Researcher: The target is a bacterial ferritin-like domain-containing protein: MQDALALLIRQLRGAYSGELAAGHAYRGHWRSVRDAAERERIRSIEGEEWHHRKLVGELLAQVGAKPSRVREAIFFVIGKTIAALCHVGGRFVPMYGAGKLERHNIVEYEDAAQYAARCGHDEMIECLLTMAETEWEHEQYFRERVGGHPLLRVFRLWDPPPPKETIRAKKRAA

The starting nanobody, numbered sequentially along its chain, is: QVQLQESGGGLVQAGGSLRLSCAASGNISDIYRMGWYRQAPGKEREFVAAIYSDGDTFYADSVKGRFTISRDNAKNTVYLQMNSLKPEDTAVYYCASNDGKYWGQGTQVTVSS

Computed backbone of the complex, before any changes:
């Protein structure tokens, strides 16, 4: 129980700062995109990441924890750097990188939900799994955007997540 | 649980104007984006316009300069002013919150030549 709470707090701190980087990175990303529909879709993803950061911040406060100031500073710099690099990487590299990051984020929120269940914070599970589903939809979008691109022969397509339905099908009790 | 209700559709002659409305109700505190989409018979639904809570607006190239999206926060209502309408604009227009989590039922716009 004490180990599970510490793991939950670590996971939430990581997600909170990760969403800061993602928000800034996506802001740079959509500003580098010329297609009007793609630009707007990525802008909507930026908005969703800021919303996730708000929700994670509320969960941290609920368990009496604070974000890591050092992690916040580091991920701010990372996010701004990625935002700038979106303007020199062409269309493919930002789309590919975003999809890989979203693939990782699905697991982060699934793990957080599992830790919440193990330490008796069942009230958080719905929020965390909903965020995992949202990250799953983001991953699918970027996977579709890079599909068939010649550079996939070099970068290799990242491993797909399980079907979206598995996110909620997993038993939280174990 | 956001409810979205479109209104303002109808029949109009080419070159005419219409204003669509989308009223949002329910748990609206998490809405950061409102968007308009349209679907013509036999075609896929396509993006038309969006407005964000910070005032950013986006338009599809096919409507840029003719359509204007706006918001009245006091009424929780988003508007789509459609000017210089063309027969190609004929479609069912849908309002959506955020990235498509909640949708209205749609309103028909028909532009006659």
């Amino acid at each position: 129980m004490q180990d599970a709470l510490a793991l939950l707090i670590r996971q939430l701190r990581g997600a909170y700062s990760g969403e800061l980087a993602a928000g800034h990175a996506y802001r740079g990303h959509w500003r580098s995109v010329r297609d009007a529909a793609e630009r707007e879709r990525i802008r909507s993803i930026e908005g969703e990441e800021w919303h996730h950061r708000k929700l994670v911040g509320e969960l941290l406060a609920q368990v009496g924890a604070k974000p890591s100031r050092v992690r916040e500073a580091i991920f701010f710099v990372i996010g701004k750097t990625i935002a700038a690099l979106c303007h020199v990487g062409g269309r493919f590299v930002p789309m590919y990188g975003a999809g890989k990051l979203e693939r990782h984020n699905i697991v982060e929120y699934e793990d957080a939900a599992q830790y919440a269940a193990r330490c008796g914070h069942d009230e958080m599970i719905e929020c965390l799994l909903t965020m995992a589903e949202t990250e799953w939809e983001h991953e699918q979008y970027f996977r579709e955007r890079v599909g068939g691109h010649p550079l996939l022969r070099v970068f290799r397509l990242w491993d797909p997540p399980p079907p979206k339905e598995t996110i909620r099908a997993k038993k939280r009790a174990a | 649980q956001v409810q979205l209700q479109e209104s303002g559709g109808g029949l109009v002659q080419a070159g005419g104007s219409l204003r669509l409305s989308c009223a949002a109700s329910g748990n609206i505190s998490d809405i950061y984006r409102m968007g308009w989409y349209r679907q013509a018979p036999g075609k896929e639904r396509e993006f038309v316009a969006a407005i964000y809570s910070d005032g950013d607006t986006f338009y599809a190239d096919s409507v840029k300069g003719r359509f204007t999206i706006s918001r009245d926060n006091a009424k929780n209502t988003v508007y789509l002013q459609m000017n210089s309408l063309k027969p190609e604009d004929t479609a069912v227009y849908y309002c959506a919150s955020n990235d498509g989590k909640y949708w209205g039922q749609g309103t028909q716009v028909t532009v006659s030549s």

Modeller: All structures and binding outcomes here are computed rather than measured.

Researcher: The first step is D99S, in the binder's CDR3. How does it fare?

Modeller: It scores above the starting design and becomes the baseline. Binder D99 rests against target S44, but its negative charge lies near that of target E48. The neutral serine hydrogen-bonds to E48 instead, so the gain probably comes from trading repulsion for a polar partnership.

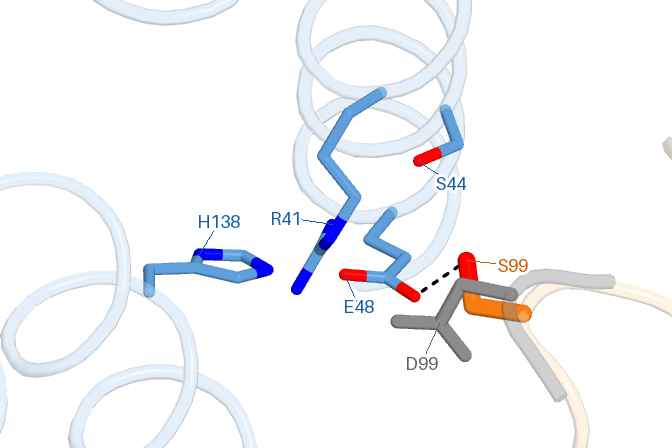
D99S with target R41, S44, E48 and H138, showing the old side chain in gray, the new one in orange and target residues in blue. Only one of the repeated predictions is pictured each time, with dashes for its possible hydrogen bonds; a bond that most other predictions lack is treated as absent in the text.

Researcher: What about S29D+Y32F+S53D+S99D, spread over all three CDRs?

Modeller: The calculation favors this set, and it is carried forward. Binder positions 29 and 53 have no lasting contact before or after. F32 keeps a ring against target G47 and E48, though it loses the tyrosine's contact with target H51. The restored D99 is again beside target S44 and E48, and now hydrogen-bonds to target H138. No single replacement can take the credit, but aspartate at 99 is evidently acceptable in this company.

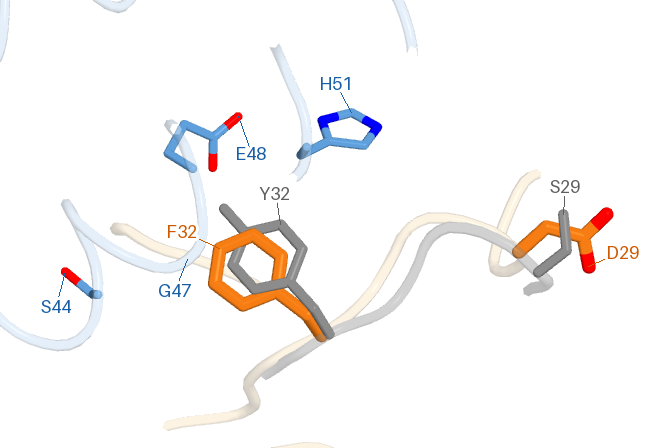
Y32F and S29D with target S44, G47, E48 and H51.

Researcher: What does Y52S do in CDR2?

Modeller: It scores far below the baseline. The tyrosine lies across target E40, R43 and S44, hydrogen-bonding to the E40 side chain and the backbone of E40 and S44. With serine, the nanobody adopts another pose, where position 52 only grazes target A169 and K170. Serine retains a hydroxyl, but presumably lacks the reach and broad surface needed to hold this helix.

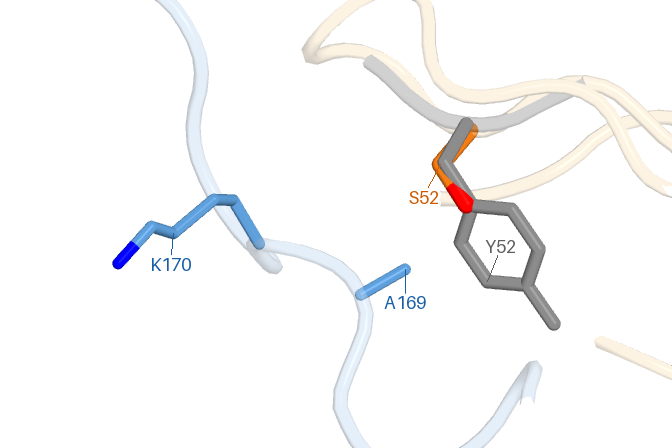
Y52S with target A169 and K170, the old binder superimposed on the new pose.

Researcher: And D54W, in the same loop?

Modeller: That is strongly disfavored. Binder D54 forms a salt bridge with target R43, whereas the tryptophan variant cannot be placed reliably on the target. Losing the negative charge, adding a bulky ring, or both could be responsible.

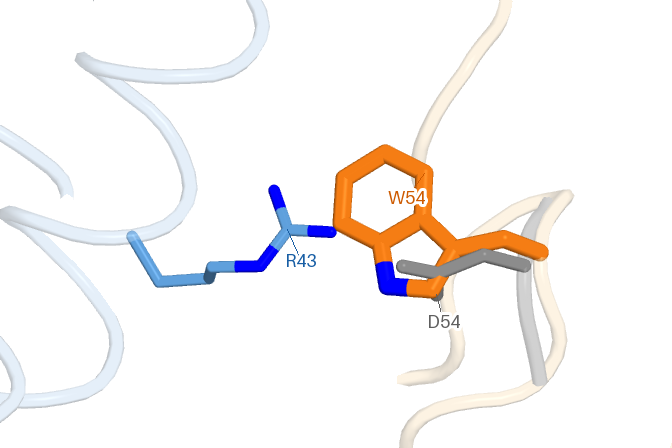
D54W with target R43, the variant superimposed on the earlier pose.

Researcher: How does F32I+R33K+A50F+F58L, across CDR1 and CDR2, compare?

Modeller: It falls far below the baseline, with no dependable pose. In the baseline, binder F32 covers target G47 and E48, while binder R33, A50 and F58 converge on target E40, with F58 also meeting target W30 and R43. Although lysine keeps the charge and isoleucine and leucine stay hydrophobic, all change shape, and phenylalanine adds bulk at 50. The fit around E40 may suffer, but the effects cannot be separated.

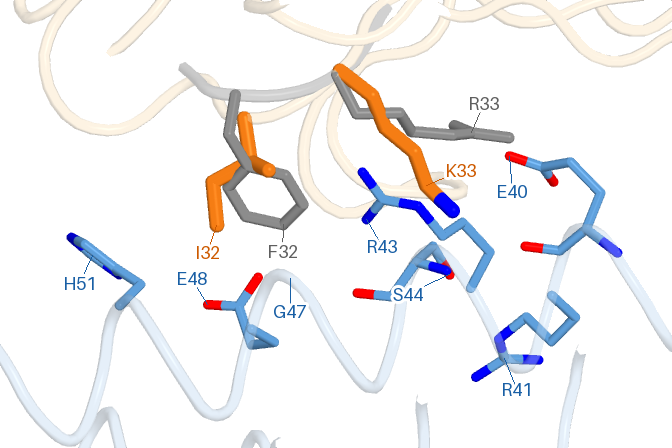
F32I and R33K superimposed on the earlier pose, with target E40, S44, G47 and E48.

Researcher: What happens with R33N alone, in CDR1?

Modeller: The calculation disfavors it heavily. Binder R33 makes a salt bridge to target E40, but the shorter, neutral asparagine only brushes E40 and S44. Elsewhere, binder D30 loses its bridge to target K54, and binder D99 loses its bond to target H138 and sits near the negative E40. Binder F58 gains contact with target R39, without making up the loss. The arginine seems to help position the wider interface.

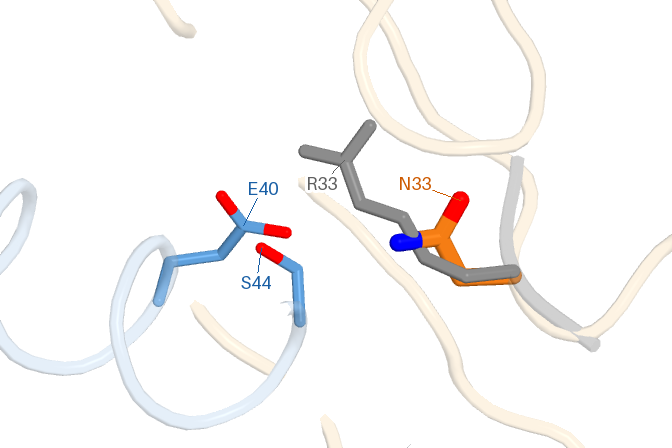
R33N with target E40 and S44.

Researcher: F58Y adds a hydroxyl in CDR2. What is the result?

Modeller: It scores below the baseline. Binder F58 nestles against target W30, E40 and R43. Tyrosine keeps the latter two and hydrogen-bonds to R43, against which binder D56 now also rests, but the W30 contact disappears. The contact between aromatic rings may be worth more than the new hydrogen bond, which has to compete with water.

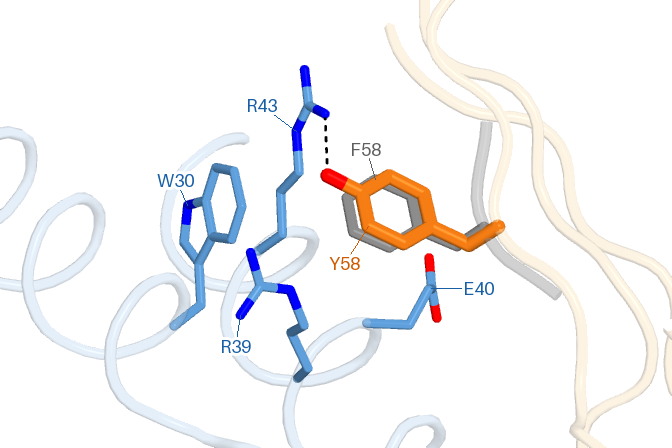
F58Y with target W30, R39, E40 and R43.

Researcher: What about A50Y+F58R+N98H+D99Y, in CDR2 and CDR3?

Modeller: This combination is strongly disfavored, and its placement is unresolved. Binder A50 had fitted against target E40, F58 beside target W30 and R43, and D99 against target S44 with a bond to H138. Binder N98 had only skimmed target S44 and E48. The tyrosines could crowd the interface and the arginine could repel R43, though neither idea is tested separately.

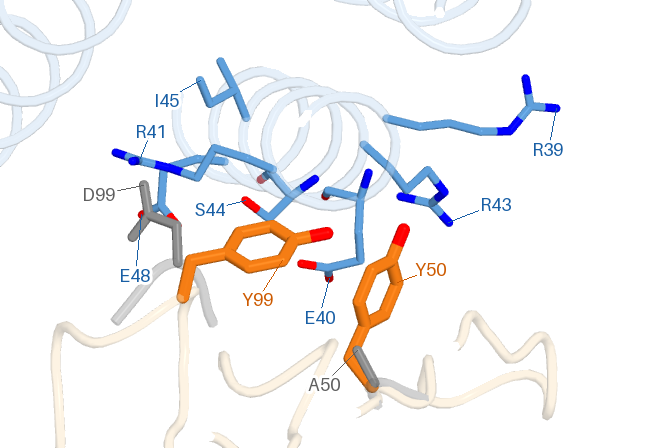
D99Y and A50Y superimposed on the earlier pose, with target E40, R41, S44 and E48.

Researcher: How does R33L fare?

Modeller: It scores far below the baseline. Leucine offers a hydrocarbon surface but cannot reproduce the salt bridge to target E40, and no reliable pose emerges. As with asparagine, the likely problem is leaving that carboxylate without its positive partner.

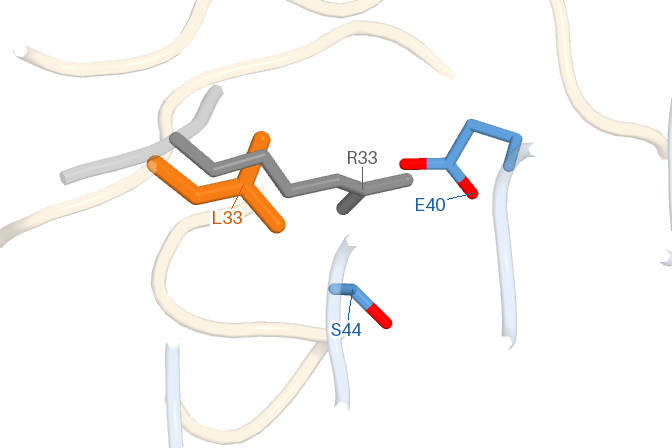
R33L with target E40 and S44.

Researcher: And F32Y+Y52A+F58Y+Y59L, in CDR1 and CDR2?

Modeller: The calculation puts it far below the baseline. The nanobody shifts to another site. Binder Y32 meets target E110, Q114 and K171 and hydrogen-bonds to D111, while binder Y58 lies against target E165 and T166. A52 just reaches target A169, and L59 loses the tyrosine's faint contact with target A36. Removing the ring at 52 is a plausible cause, given Y52S, but F58Y is also disfavored alone.

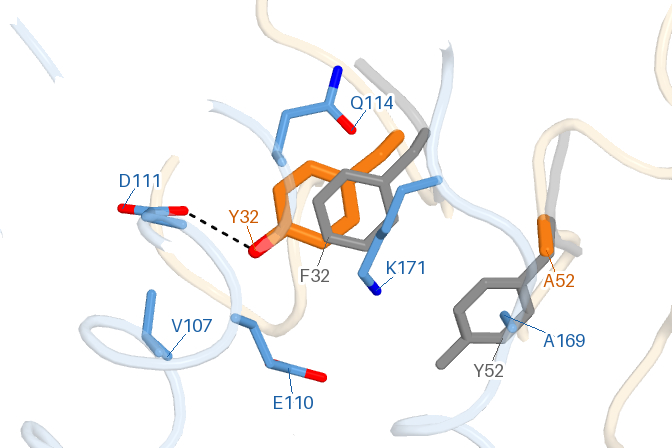
F32Y and Y52A with target E110, D111, Q114, A169 and K171, the old binder superimposed on the new pose.

Researcher: What does D30G do in CDR1?

Modeller: It scores about level with the baseline, which keeps D30. The aspartate touches and hydrogen-bonds to target H51 and forms a salt bridge with target K54, while glycine retains only a light touch on H51. The contacts alone don't explain this tolerance. Perhaps these polar interactions gain little over contact with water.

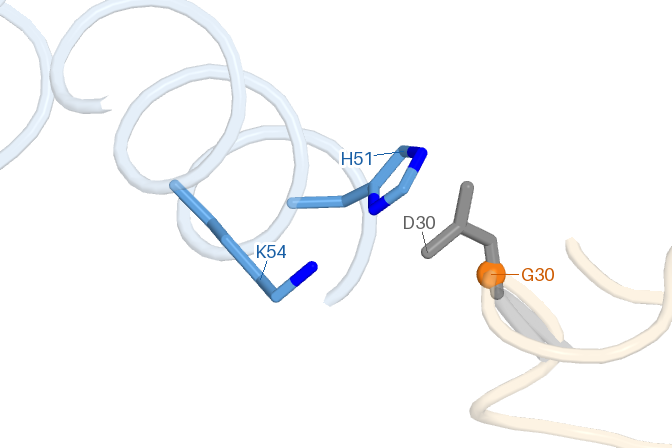
D30G with target H51 and K54.

Researcher: What comes of R33T+Y52D+F58P+D99T, across all three CDRs?

Modeller: It is disfavored by a wide margin and yields no trustworthy pose. The binder gives up its salt bridge to target E40, the two rings against E40 and R43, and the aspartate that bonds to target H138. An aspartate at 52 might also repel E40. With so much changed, no one replacement can be blamed.

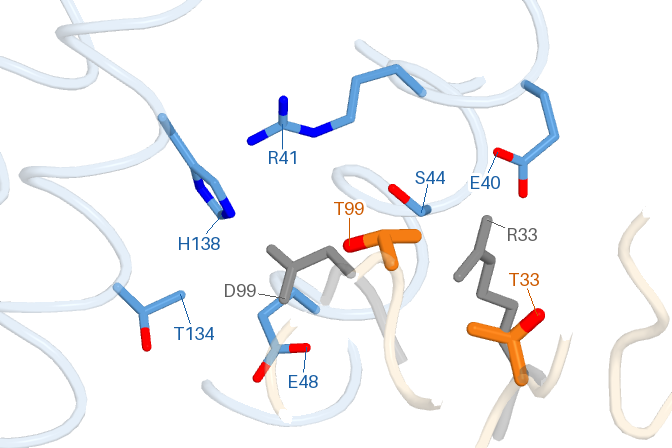
D99T and R33T superimposed on the earlier pose, with target E40, S44, E48 and H138.

Researcher: How about F32S, in CDR1?

Modeller: That scores far below the baseline. The binder's ring lies over target G47 and E48, where glycine's lack of a side chain plausibly leaves room for a flat group against the helix. Serine makes no persistent contact. Binder D30 also loses its packing with target H51 and its bridge to K54, and binder D99 its bond to target H138, suggesting that the ring steadies other contacts.

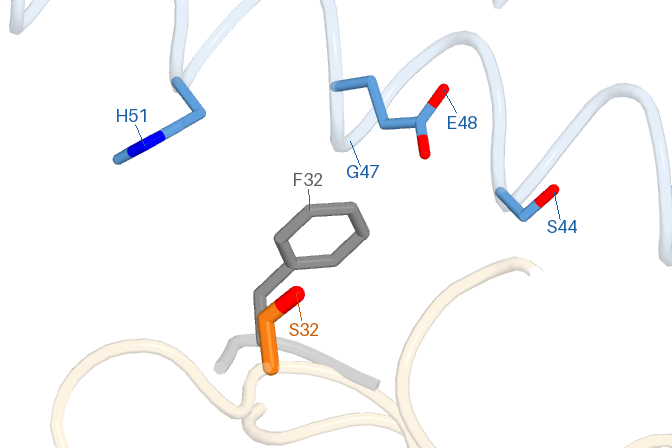
F32S with target S44, G47, E48 and H51.

Researcher: What does G100R do in CDR3?

Modeller: It is favored and becomes the baseline. Binder G100 has no regular contact, and the arginine sits near target R41, a like charge, which doesn't explain a gain. However, neighboring binder D99 now rests against R41 and gains a backbone hydrogen bond with target E48. The benefit may be indirect, since replacing a flexible glycine can restrict a loop to a more useful shape.

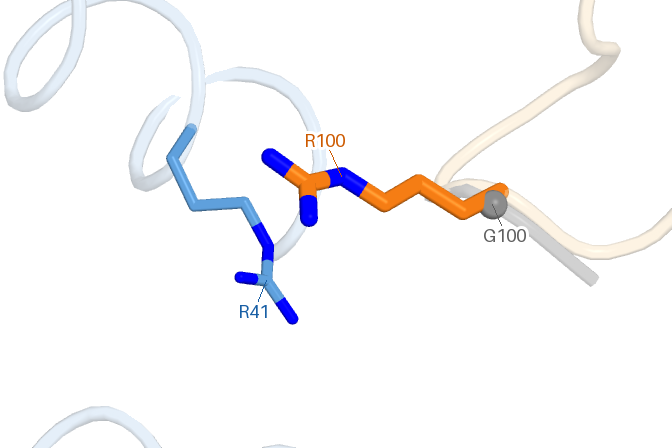
G100R with target R41.

Researcher: And T57I, in CDR2?

Modeller: The calculation is essentially indifferent, so T57 stays. Neither side chain engages the target consistently, which probably explains the tolerance. Binder F32 loses a contact with target S44 at no evident cost.

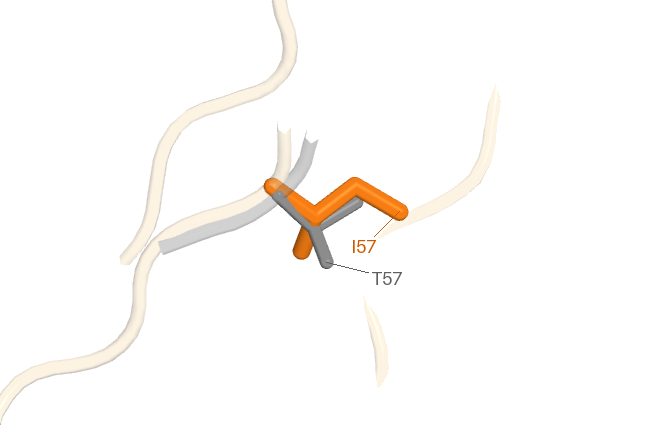
T57I, with no target residue near enough to be drawn.

Researcher: What happens with R33Y?

Modeller: It lands far below the baseline. Tyrosine scarcely reaches target E40, and the salt bridge is gone. Binder D99 also loses its packing against target R41 and its backbone bond with E48, whose negative charge it again sits near. Asparagine, leucine and tyrosine differ widely, yet all are neutral, pointing to a need for arginine's charge and reach.

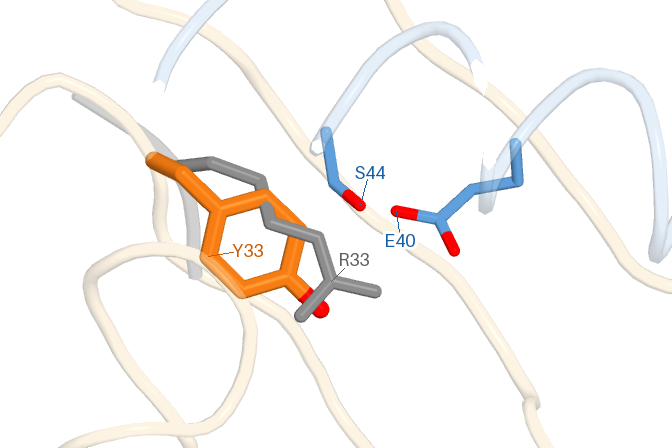
R33Y with target E40 and S44.

Researcher: How does F32V compare?

Modeller: Valine is strongly disfavored. Binder F32 spans target S44, G47 and E48, but V32 holds no stable contact. Binder D30 loses its packing with target H51 and its bridge to K54, and binder Y52 its packing with target S44. Binder D61 also comes near the like charge of target D35. Together with F32S, this suggests that the position needs a ring's size and shape, beyond simple hydrophobicity.

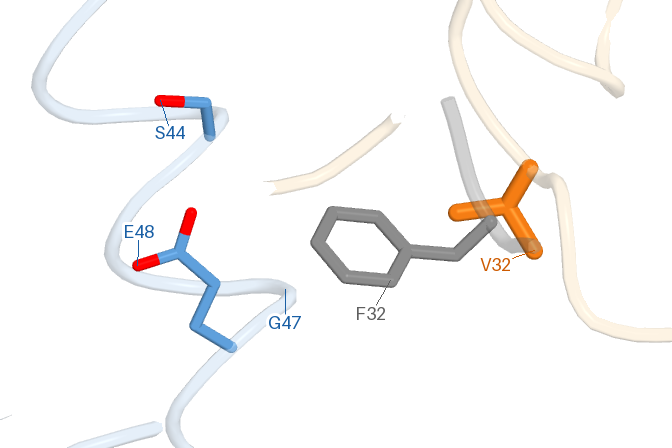
F32V with target S44, G47 and E48.

Researcher: Which design is best overall?

Modeller: The one carrying S29D+Y32F+S53D+G100R, which scores far above the start and has a confidently predicted interface: QVQLQESGGGLVQAGGSLRLSCAASGNIDDIFRMGWYRQAPGKEREFVAAIYDDGDTFYADSVKGRFTISRDNAKNTVYLQMNSLKPEDTAVYYCASNDRKYWGQGTQVTVSS

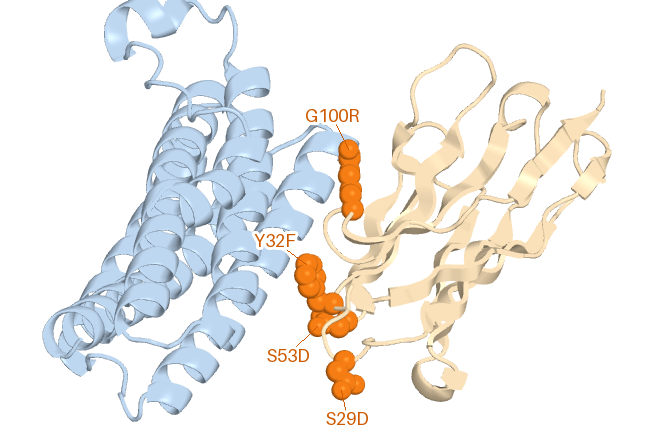
The whole final complex, with the target in pale blue, the binder in pale orange and side chains that differ from the start as orange spheres.

Researcher: What does this target want from a binder?

Modeller: The predictions favor aromatic rings laid along the helical surface from target E40 to E48, with complementary charges beside them. Target E40 is best served by arginine at binder 33, with binder A50 and framework F47 close against it. Target R43 pairs with the binder's acidic D54 and D56. The preferred binder rings are F32 over target G47, Y52 with its hydrogen bonds to target E40 and S44, and F58, rather than tyrosine, against target W30.

In CDR3, the favored design has R100 beside D99, which forms a salt bridge to target R41 and hydrogen bonds with target S44, E48 and H138. Binder K101 lies against target E48 and bonds to T134. Binder positions 30 and 57 look more permissive, each tolerating the one replacement tried.

For predicted binding, avoid neutral residues at 33, small side chains at 32 or 52, a bulky uncharged one at 54, and changing several of these central positions at once.